Antibody design review for a PAS domain-containing protein

The antibody Fv covers a surface of helices, loops and short stretches of strand on a PAS domain-containing protein from an Anaerolineae bacterium. Leucines and prolines give this surface a nonpolar patch, with acidic side chains around it. The effects on binding described here are estimated from computed structures, and neither has been checked by experiment.

Target sequence: MTHKADLLTSFFDNADAVMYMKDGQGHFIMVNRRAAELAGLSQEELVGKTSYDLVPKDEADRVSAVDQKVRETRAPLNFKDKLTLPSGEVTLLDHKFPVSIDGYPNAIGGIAIVISE

Starting design: VH: QVQLVQSGGEVKKPGASVKVSCKASGYDITDFAISWVRQAPGQGLEWMGWINPKNGETNYEQKFQGRVTMTTDTSTGTAYMELRSLTSDDTAVYYCARQRFRIRKSNNLSPLAVWGQGTTVTVSS VL: DIQLTQSPDSLAVSLGERATINCKSSQSLYNSKQRRNYLAWYQQKPGQPPKLLIYWASNRQSGVPDRFSGSGSGTDFTLTISSLQAEDVAVYYCQQSLELPLTFGGGTKVDIK

In silico complex, binder last:
Amino acid sequence: MTHKADLLTSFFDNADAVMYMKDGQGHFIMVNRRAAELAGLSQEELVGKTSYDLVPKDEADRVSAVDQKVRETRAPLNFKDKLTLPSGEVTLLDHKFPVSIDGYPNAIGGIAIVISE
Amino acid sequence: QVQLVQSGGEVKKPGASVKVSCKASGYDITDFAISWVRQAPGQGLEWMGWINPKNGETNYEQKFQGRVTMTTDTSTGTAYMELRSLTSDDTAVYYCARQRFRIRKSNNLSPLAVWGQGTTVTVSS
Amino acid sequence: DIQLTQSPDSLAVSLGERATINCKSSQSLYNSKQRRNYLAWYQQKPGQPPKLLIYWASNRQSGVPDRFSGSGSGTDFTLTISSLQAEDVAVYYCQQSLELPLTFGGGTKVDIK
Repeated sequence: MTHKADLLTSFFDNADAVMYMKDGQGHFIMVNRRAAELAGLSQEELVGKTSYDLVPKDEADRVSAVDQKVRETRAPLNFKDKLTLPSGEVTLLDHKFPVSIDGYPNAIGGIAIVISE
Repeated sequence: QVQLVQSGGEVKKPGASVKVSCKASGYDITDFAISWVRQAPGQGLEWMGWINPKNGETNYEQKFQGRVTMTTDTSTGTAYMELRSLTSDDTAVYYCARQRFRIRKSNNLSPLAVWGQGTTVTVSS
Repeated sequence: DIQLTQSPDSLAVSLGERATINCKSSQSLYNSKQRRNYLAWYQQKPGQPPKLLIYWASNRQSGVPDRFSGSGSGTDFTLTISSLQAEDVAVYYCQQSLELPLTFGGGTKVDIK
């Protein structure tokens, strides 16, 4: 465990922005503290979940379609979405982007800001 | 790992009280409500009430109102359930259980995803 | 209070065959704001705490095998075990979380025939 890894982890987990990474099948593989708070789970519990575990099917289908567009175009995009989370409705401005990482083909990352809740 | 570990079994006489502890680990206890559920021998599950550890708010099932007190100690991450004026009908296994979803602004009810191992309370006359 | 009625009280099913458990609610469990049915299913083996299998009527909890599925809406719900395994011998409970007090069904005991 390096000092740089500790600094990055602290930055990641103290940001007010939602930050995450998904595999090619939509499973969360890395999430920050804010992402877990928004999803209504602990970070440990959120890893391995998909949007279908968190929001109604129609919303999860929409999120998956946008994720797939990022994978297909290999280009970032911005997406404003309203999601029905377990404890309430939120509106997110989500910046999604492709991630190249060994062992996770078609991975994507995202940074999102809550603009109403 | 998220887990709940309960205090050991107890044998009580009618009229006594019992206080069962439930130690939470792997998460911030103030983020999730804790329910208490009991199960008499050979019987189904019976919800007793819950507590919001952040503000101490409780809601008790009517049959236990006046006999039960649920509290938390957030400094130790421990929830407690005290049941008073015991009778033989109170012989059961008592579970603490954490709701699946984080508490938000309003009282959001949830299924119970994390369960303690159970505490057997035997009331013998 | 919302009452949940499970049927049957018990059933015996051959290994590899389908087991079907029903839960009927005295009132609708659909929450229109959340657009979900607030019905859960639990498995309980002897000497163990209950284990959450299904939440929101049809969502499988992490670590639960694919052979478990939930369906239904409103007042009528079903838990299906598509191919019964020996380790599935247990009592199964439905539970509503739409309103307080939280209530459970009476349970369904599943055994191997």

Numbering runs sequentially along each chain, without an antibody scheme. At the start, VH F101 and VL W56 together cover target L41, L54 and P86. VH R98 forms a salt bridge with target E45, VL R35 pairs with target D58 and E59, and VH R102 and VL R36 hydrogen-bond to the target's backbone. This design is the first baseline, and any variant that improves on the baseline takes its place.

The first variant, R to K at VL position 60, leaves predicted affinity about the same. This CDR-L2 arginine only grazes target D53, and lysine makes no lasting contact, so there seems little to lose. The baseline keeps arginine.

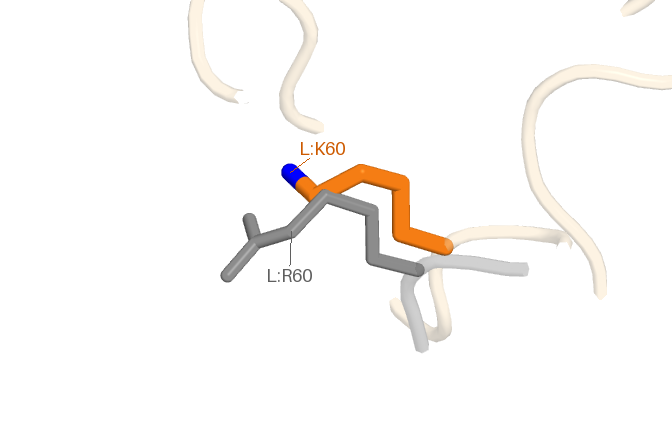
R to K at VL position 60, old side chain in gray and new in orange; target residues, blue in close-ups, are too distant to appear here. Dashes in these pictures mark polar contacts in a single prediction; the text counts only contacts that most of the models share.

Q to M at VL position 34, in CDR-L1, is predicted to bind more tightly. Glutamine hydrogen-bonds to the backbone of target L85, whereas methionine lies against target T84, P86 and G88. A flexible nonpolar side chain probably gains more by covering this turn than glutamine does from a bond that competes with water. Methionine enters the baseline.

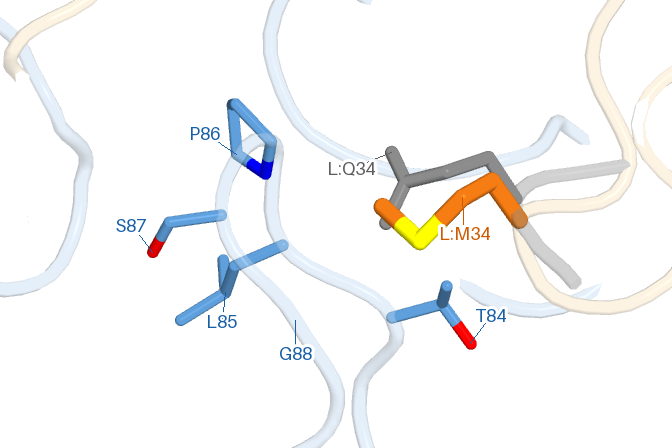
Q to M at VL position 34, beside target T84 through G88.

With R to K at VH position 102, in CDR-H3, predicted affinity decreases. Lysine preserves the hydrogen bonds to the backbone of target G40 and L41, but its packing shifts from target E37 and G40 to G40 and L41. The longer arginine may be better at reaching the acidic E37, and it stays.

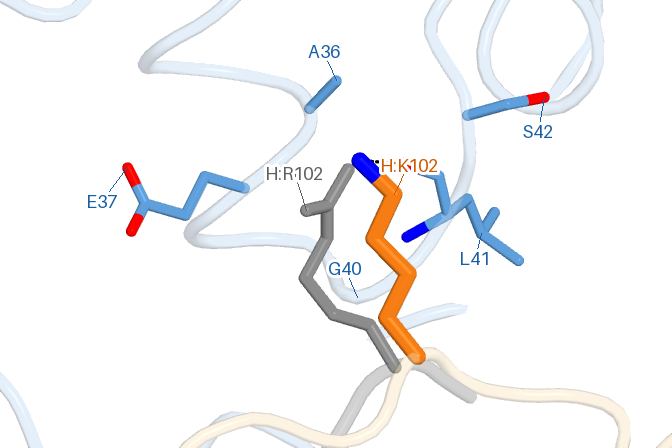
R to K at VH position 102, near target E37, G40 and L41.

F to W at VH position 101, also in CDR-H3, makes little difference to the calculation. Tryptophan retains the contacts with target L41 and P86 and extends to L54, while VH R102 gains a hydrogen bond to the backbone of target A36. The patch appears to accept a larger ring without rewarding it, so phenylalanine remains.

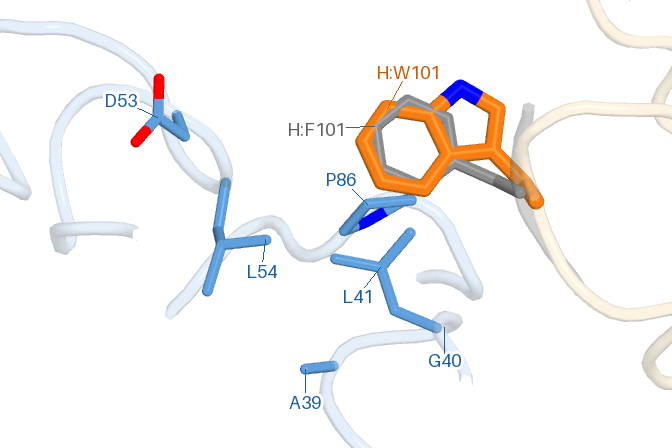
F to W at VH position 101, among target L41, L54 and P86.

F to S at VH position 101 is strongly disfavored by the calculation. The variant has no reliable placement on the target, so its contacts cannot be read. A small polar serine presumably cannot cover target L41 and P86 as either aromatic ring does. The baseline is unchanged.

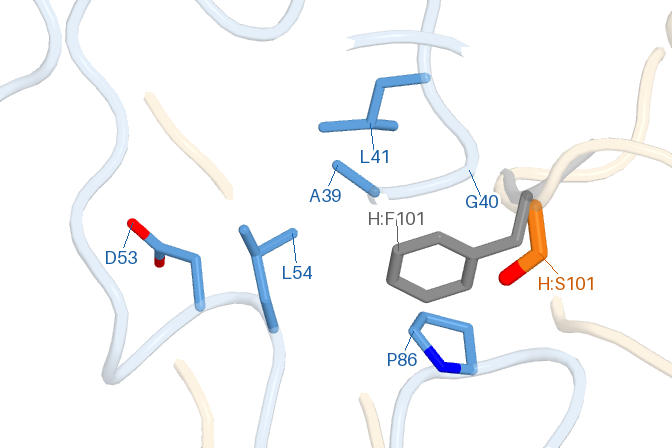
F to S at VH position 101, overlaid on the baseline pose with target L41, L54 and P86.

Combining R to M at VH position 98 with F to W at VH position 101 sharply decreases predicted affinity. No dependable complex emerges, and the pair is dropped. Since tryptophan alone is tolerated, suspicion falls on methionine, which lacks the charge that lets this CDR-H3 arginine pair with target E45.

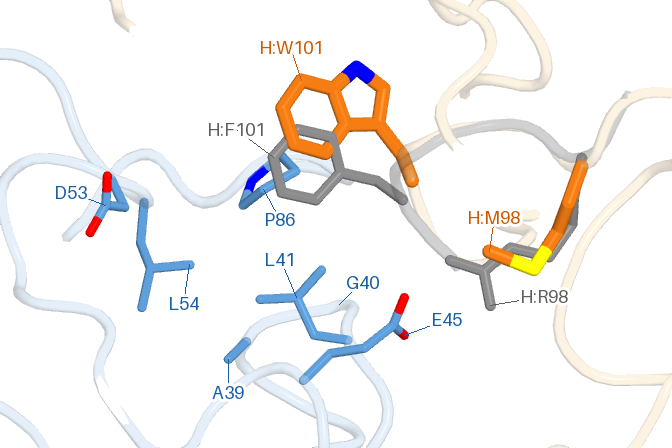
R to M at VH position 98 and F to W at VH position 101, overlaid on the baseline pose with target L41, E45, L54 and P86.

W to Y at VL position 56, in CDR-L2, is predicted to bind far more weakly. Tryptophan rests on target L54 and P86, while the tyrosine variant cannot be placed with confidence. Aromatic character alone seems insufficient here, perhaps because spanning both residues takes the broad indole ring. Tryptophan is retained.

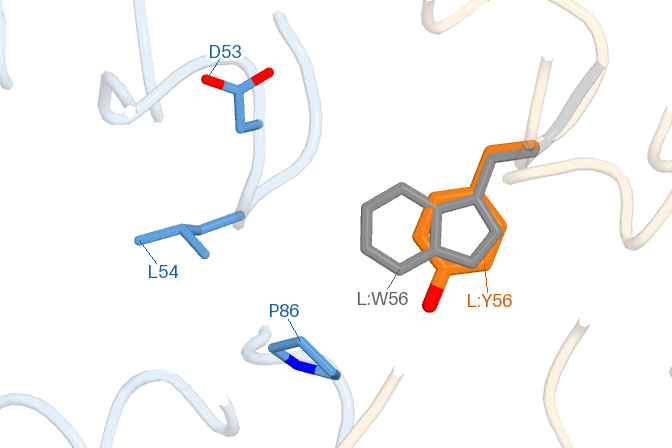
W to Y at VL position 56, overlaid on the baseline pose with target D53, L54 and P86.

The calculation strongly disfavors R to K at VL position 36, in CDR-L1. Arginine lies against target P56 and hydrogen-bonds to the backbone of target L54 and T84; with lysine, the arrangement of the complex is uncertain. Charge is conserved, so the likely loss is the flat guanidinium group, which can donate hydrogen bonds in several directions. Arginine stays.

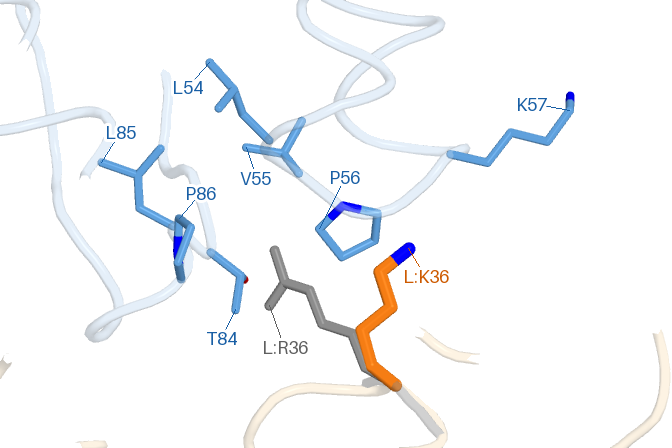
R to K at VL position 36, overlaid on the baseline pose with target L54, P56 and T84.

R to K at VH position 102 together with S to D at VH position 110 leaves predicted affinity essentially level. Lysine holds on to target G40 but gives up E37 and L41, and neither residue at VH position 110 steadily touches the target. Elsewhere, VH F101, VL R35 and VL W56 gain packing against target L54, E59 and D53, respectively, while VH V2, VH F32 and VL Y55 lose contacts. As the lysine alone is disfavored, aspartate appears to compensate indirectly. Neither replacement is kept.

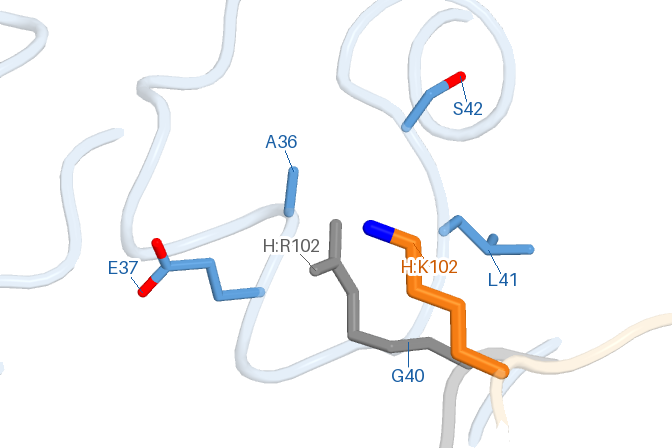
R to K at VH position 102 in the paired variant, near target E37, G40 and L41.

Predicted affinity increases with P to A at VH position 111. Neither side chain has a persistent target contact, but VH R102, in the same CDR-H3 loop, gains a hydrogen bond to the backbone of target A36. That bond also appears with VH W101 without benefit, so it is an incomplete explanation. Removing proline's backbone constraint may let the loop settle more comfortably. Alanine is carried forward.

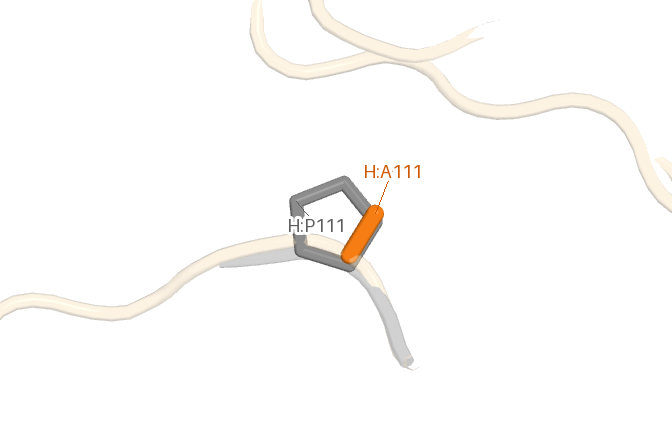
P to A at VH position 111, with no target residue near enough to draw.

R to K at VH position 104, paired with S to D at VL position 58, is favored by the calculation. In CDR-H3, lysine still touches target S87 but loses arginine's salt bridge to target E117 and its hydrogen bonds to target S87 and the E37 backbone. VL position 58, in CDR-L2, has no stable contact before or after. VH R100 no longer sits close to target K49, and relief of that repulsion may outweigh the lost bonds. The benefit cannot be assigned to either replacement, and both join the baseline.

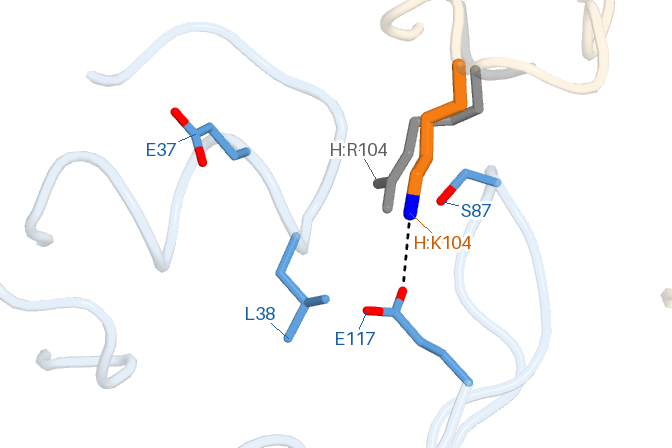
R to K at VH position 104, with target E37, L38, S87 and E117.

Y to A at VL position 55, in the framework, is predicted to bind about as well as the baseline. Tyrosine's hydrogen bond to the backbone of target D53 disappears, and alanine supplies no contact. VL N59 switches its hydrogen bond from the backbone of target Y52 to target D53, which may make up the difference. The baseline keeps tyrosine.

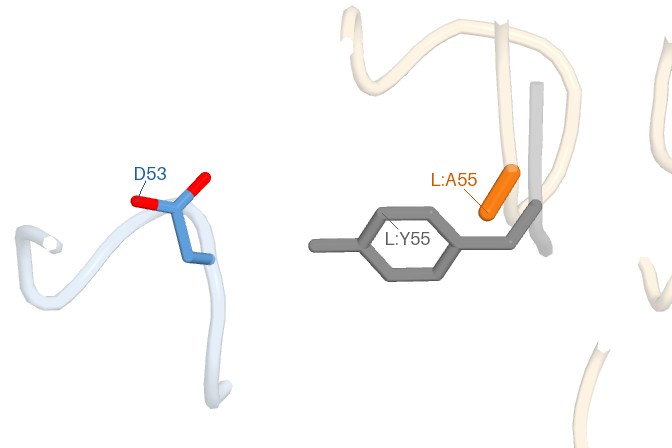
Y to A at VL position 55, beside target D53.

A variant with R to N at VH position 98 and F to M at VH position 101 is predicted to bind much more weakly. It yields no trustworthy pose and is set aside. It removes both the charge facing target E45 and the ring covering target G40, L41 and P86, so either loss, or both, could be responsible.

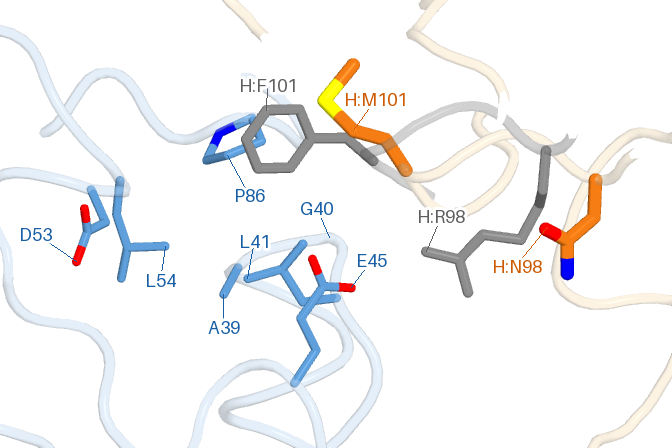
R to N at VH position 98 and F to M at VH position 101, with target G40, L41, E45 and P86.

R to N at VL position 36 decreases predicted affinity. In the current baseline, arginine hydrogen-bonds to the backbone of target L54 and lies along target V55 and P56. Asparagine, apparently too short, only brushes P56, and VL M34 loses its contact with target G88. New hydrogen bonds from VH R100 and VL Y55 to target D53 do not seem to compensate, and arginine remains.

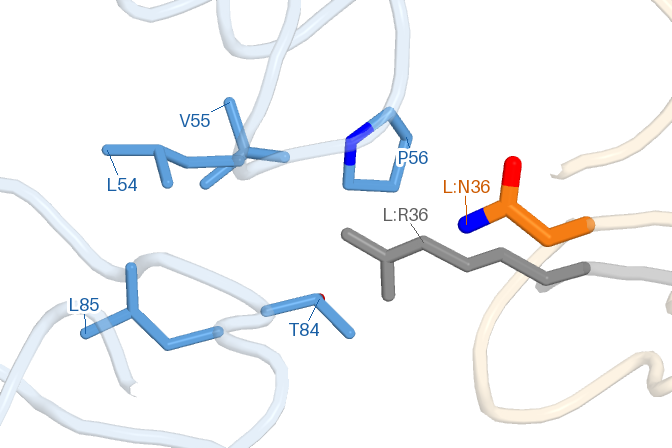
R to N at VL position 36, near target L54, V55 and P56.

With R to Q at VH position 98, predicted affinity decreases steeply. Neutral glutamine loses the salt bridge to target E45 and finds no other steady partner. VH Q1, V2 and F32 also lose their respective contacts with target E44, E45 and L41, suggesting that the salt bridge holds this side of the interface in place. The replacement is not adopted.

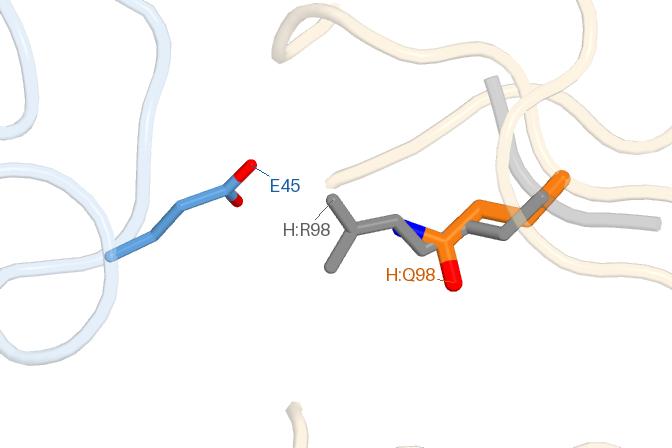
R to Q at VH position 98, with target E45.

The best design overall carries Q to M at VL position 34, S to D at VL position 58, R to K at VH position 104 and P to A at VH position 111. It is predicted to bind far more tightly than the starting design, and its interface is modeled with confidence.

Final design: VH: QVQLVQSGGEVKKPGASVKVSCKASGYDITDFAISWVRQAPGQGLEWMGWINPKNGETNYEQKFQGRVTMTTDTSTGTAYMELRSLTSDDTAVYYCARQRFRIKKSNNLSALAVWGQGTTVTVSS VL: DIQLTQSPDSLAVSLGERATINCKSSQSLYNSKMRRNYLAWYQQKPGQPPKLLIYWADNRQSGVPDRFSGSGSGTDFTLTISSLQAEDVAVYYCQQSLELPLTFGGGTKVDIK

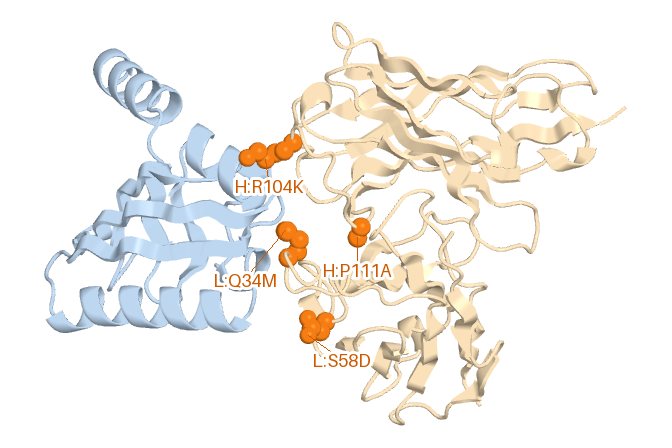
The whole final complex, with the target in pale blue, the binder in pale orange and side chains that differ from the start as orange spheres.

For this target, the predictions favor broad nonpolar cover over L41, L54 and P86: phenylalanine or tryptophan at VH position 101, tryptophan at VL position 56, and methionine at VL position 34 against the turn around target P86. Around that patch, they favor arginine at VH position 98 to pair with target E45, at VL position 36 to reach the target backbone, and less strictly at VH position 102. VL R35 maintains its salt bridges to target D58 and E59, though no variant tests their importance.

The predictions also favor alanine over proline at VH position 111, and VH K104 together with VL D58, while VL positions 55 and 60 tolerate the replacements tried. They argue against neutralizing VH R98, shrinking the rings of VH F101 or VL W56, and assuming that lysine can stand in for an arginine that contacts the target's backbone.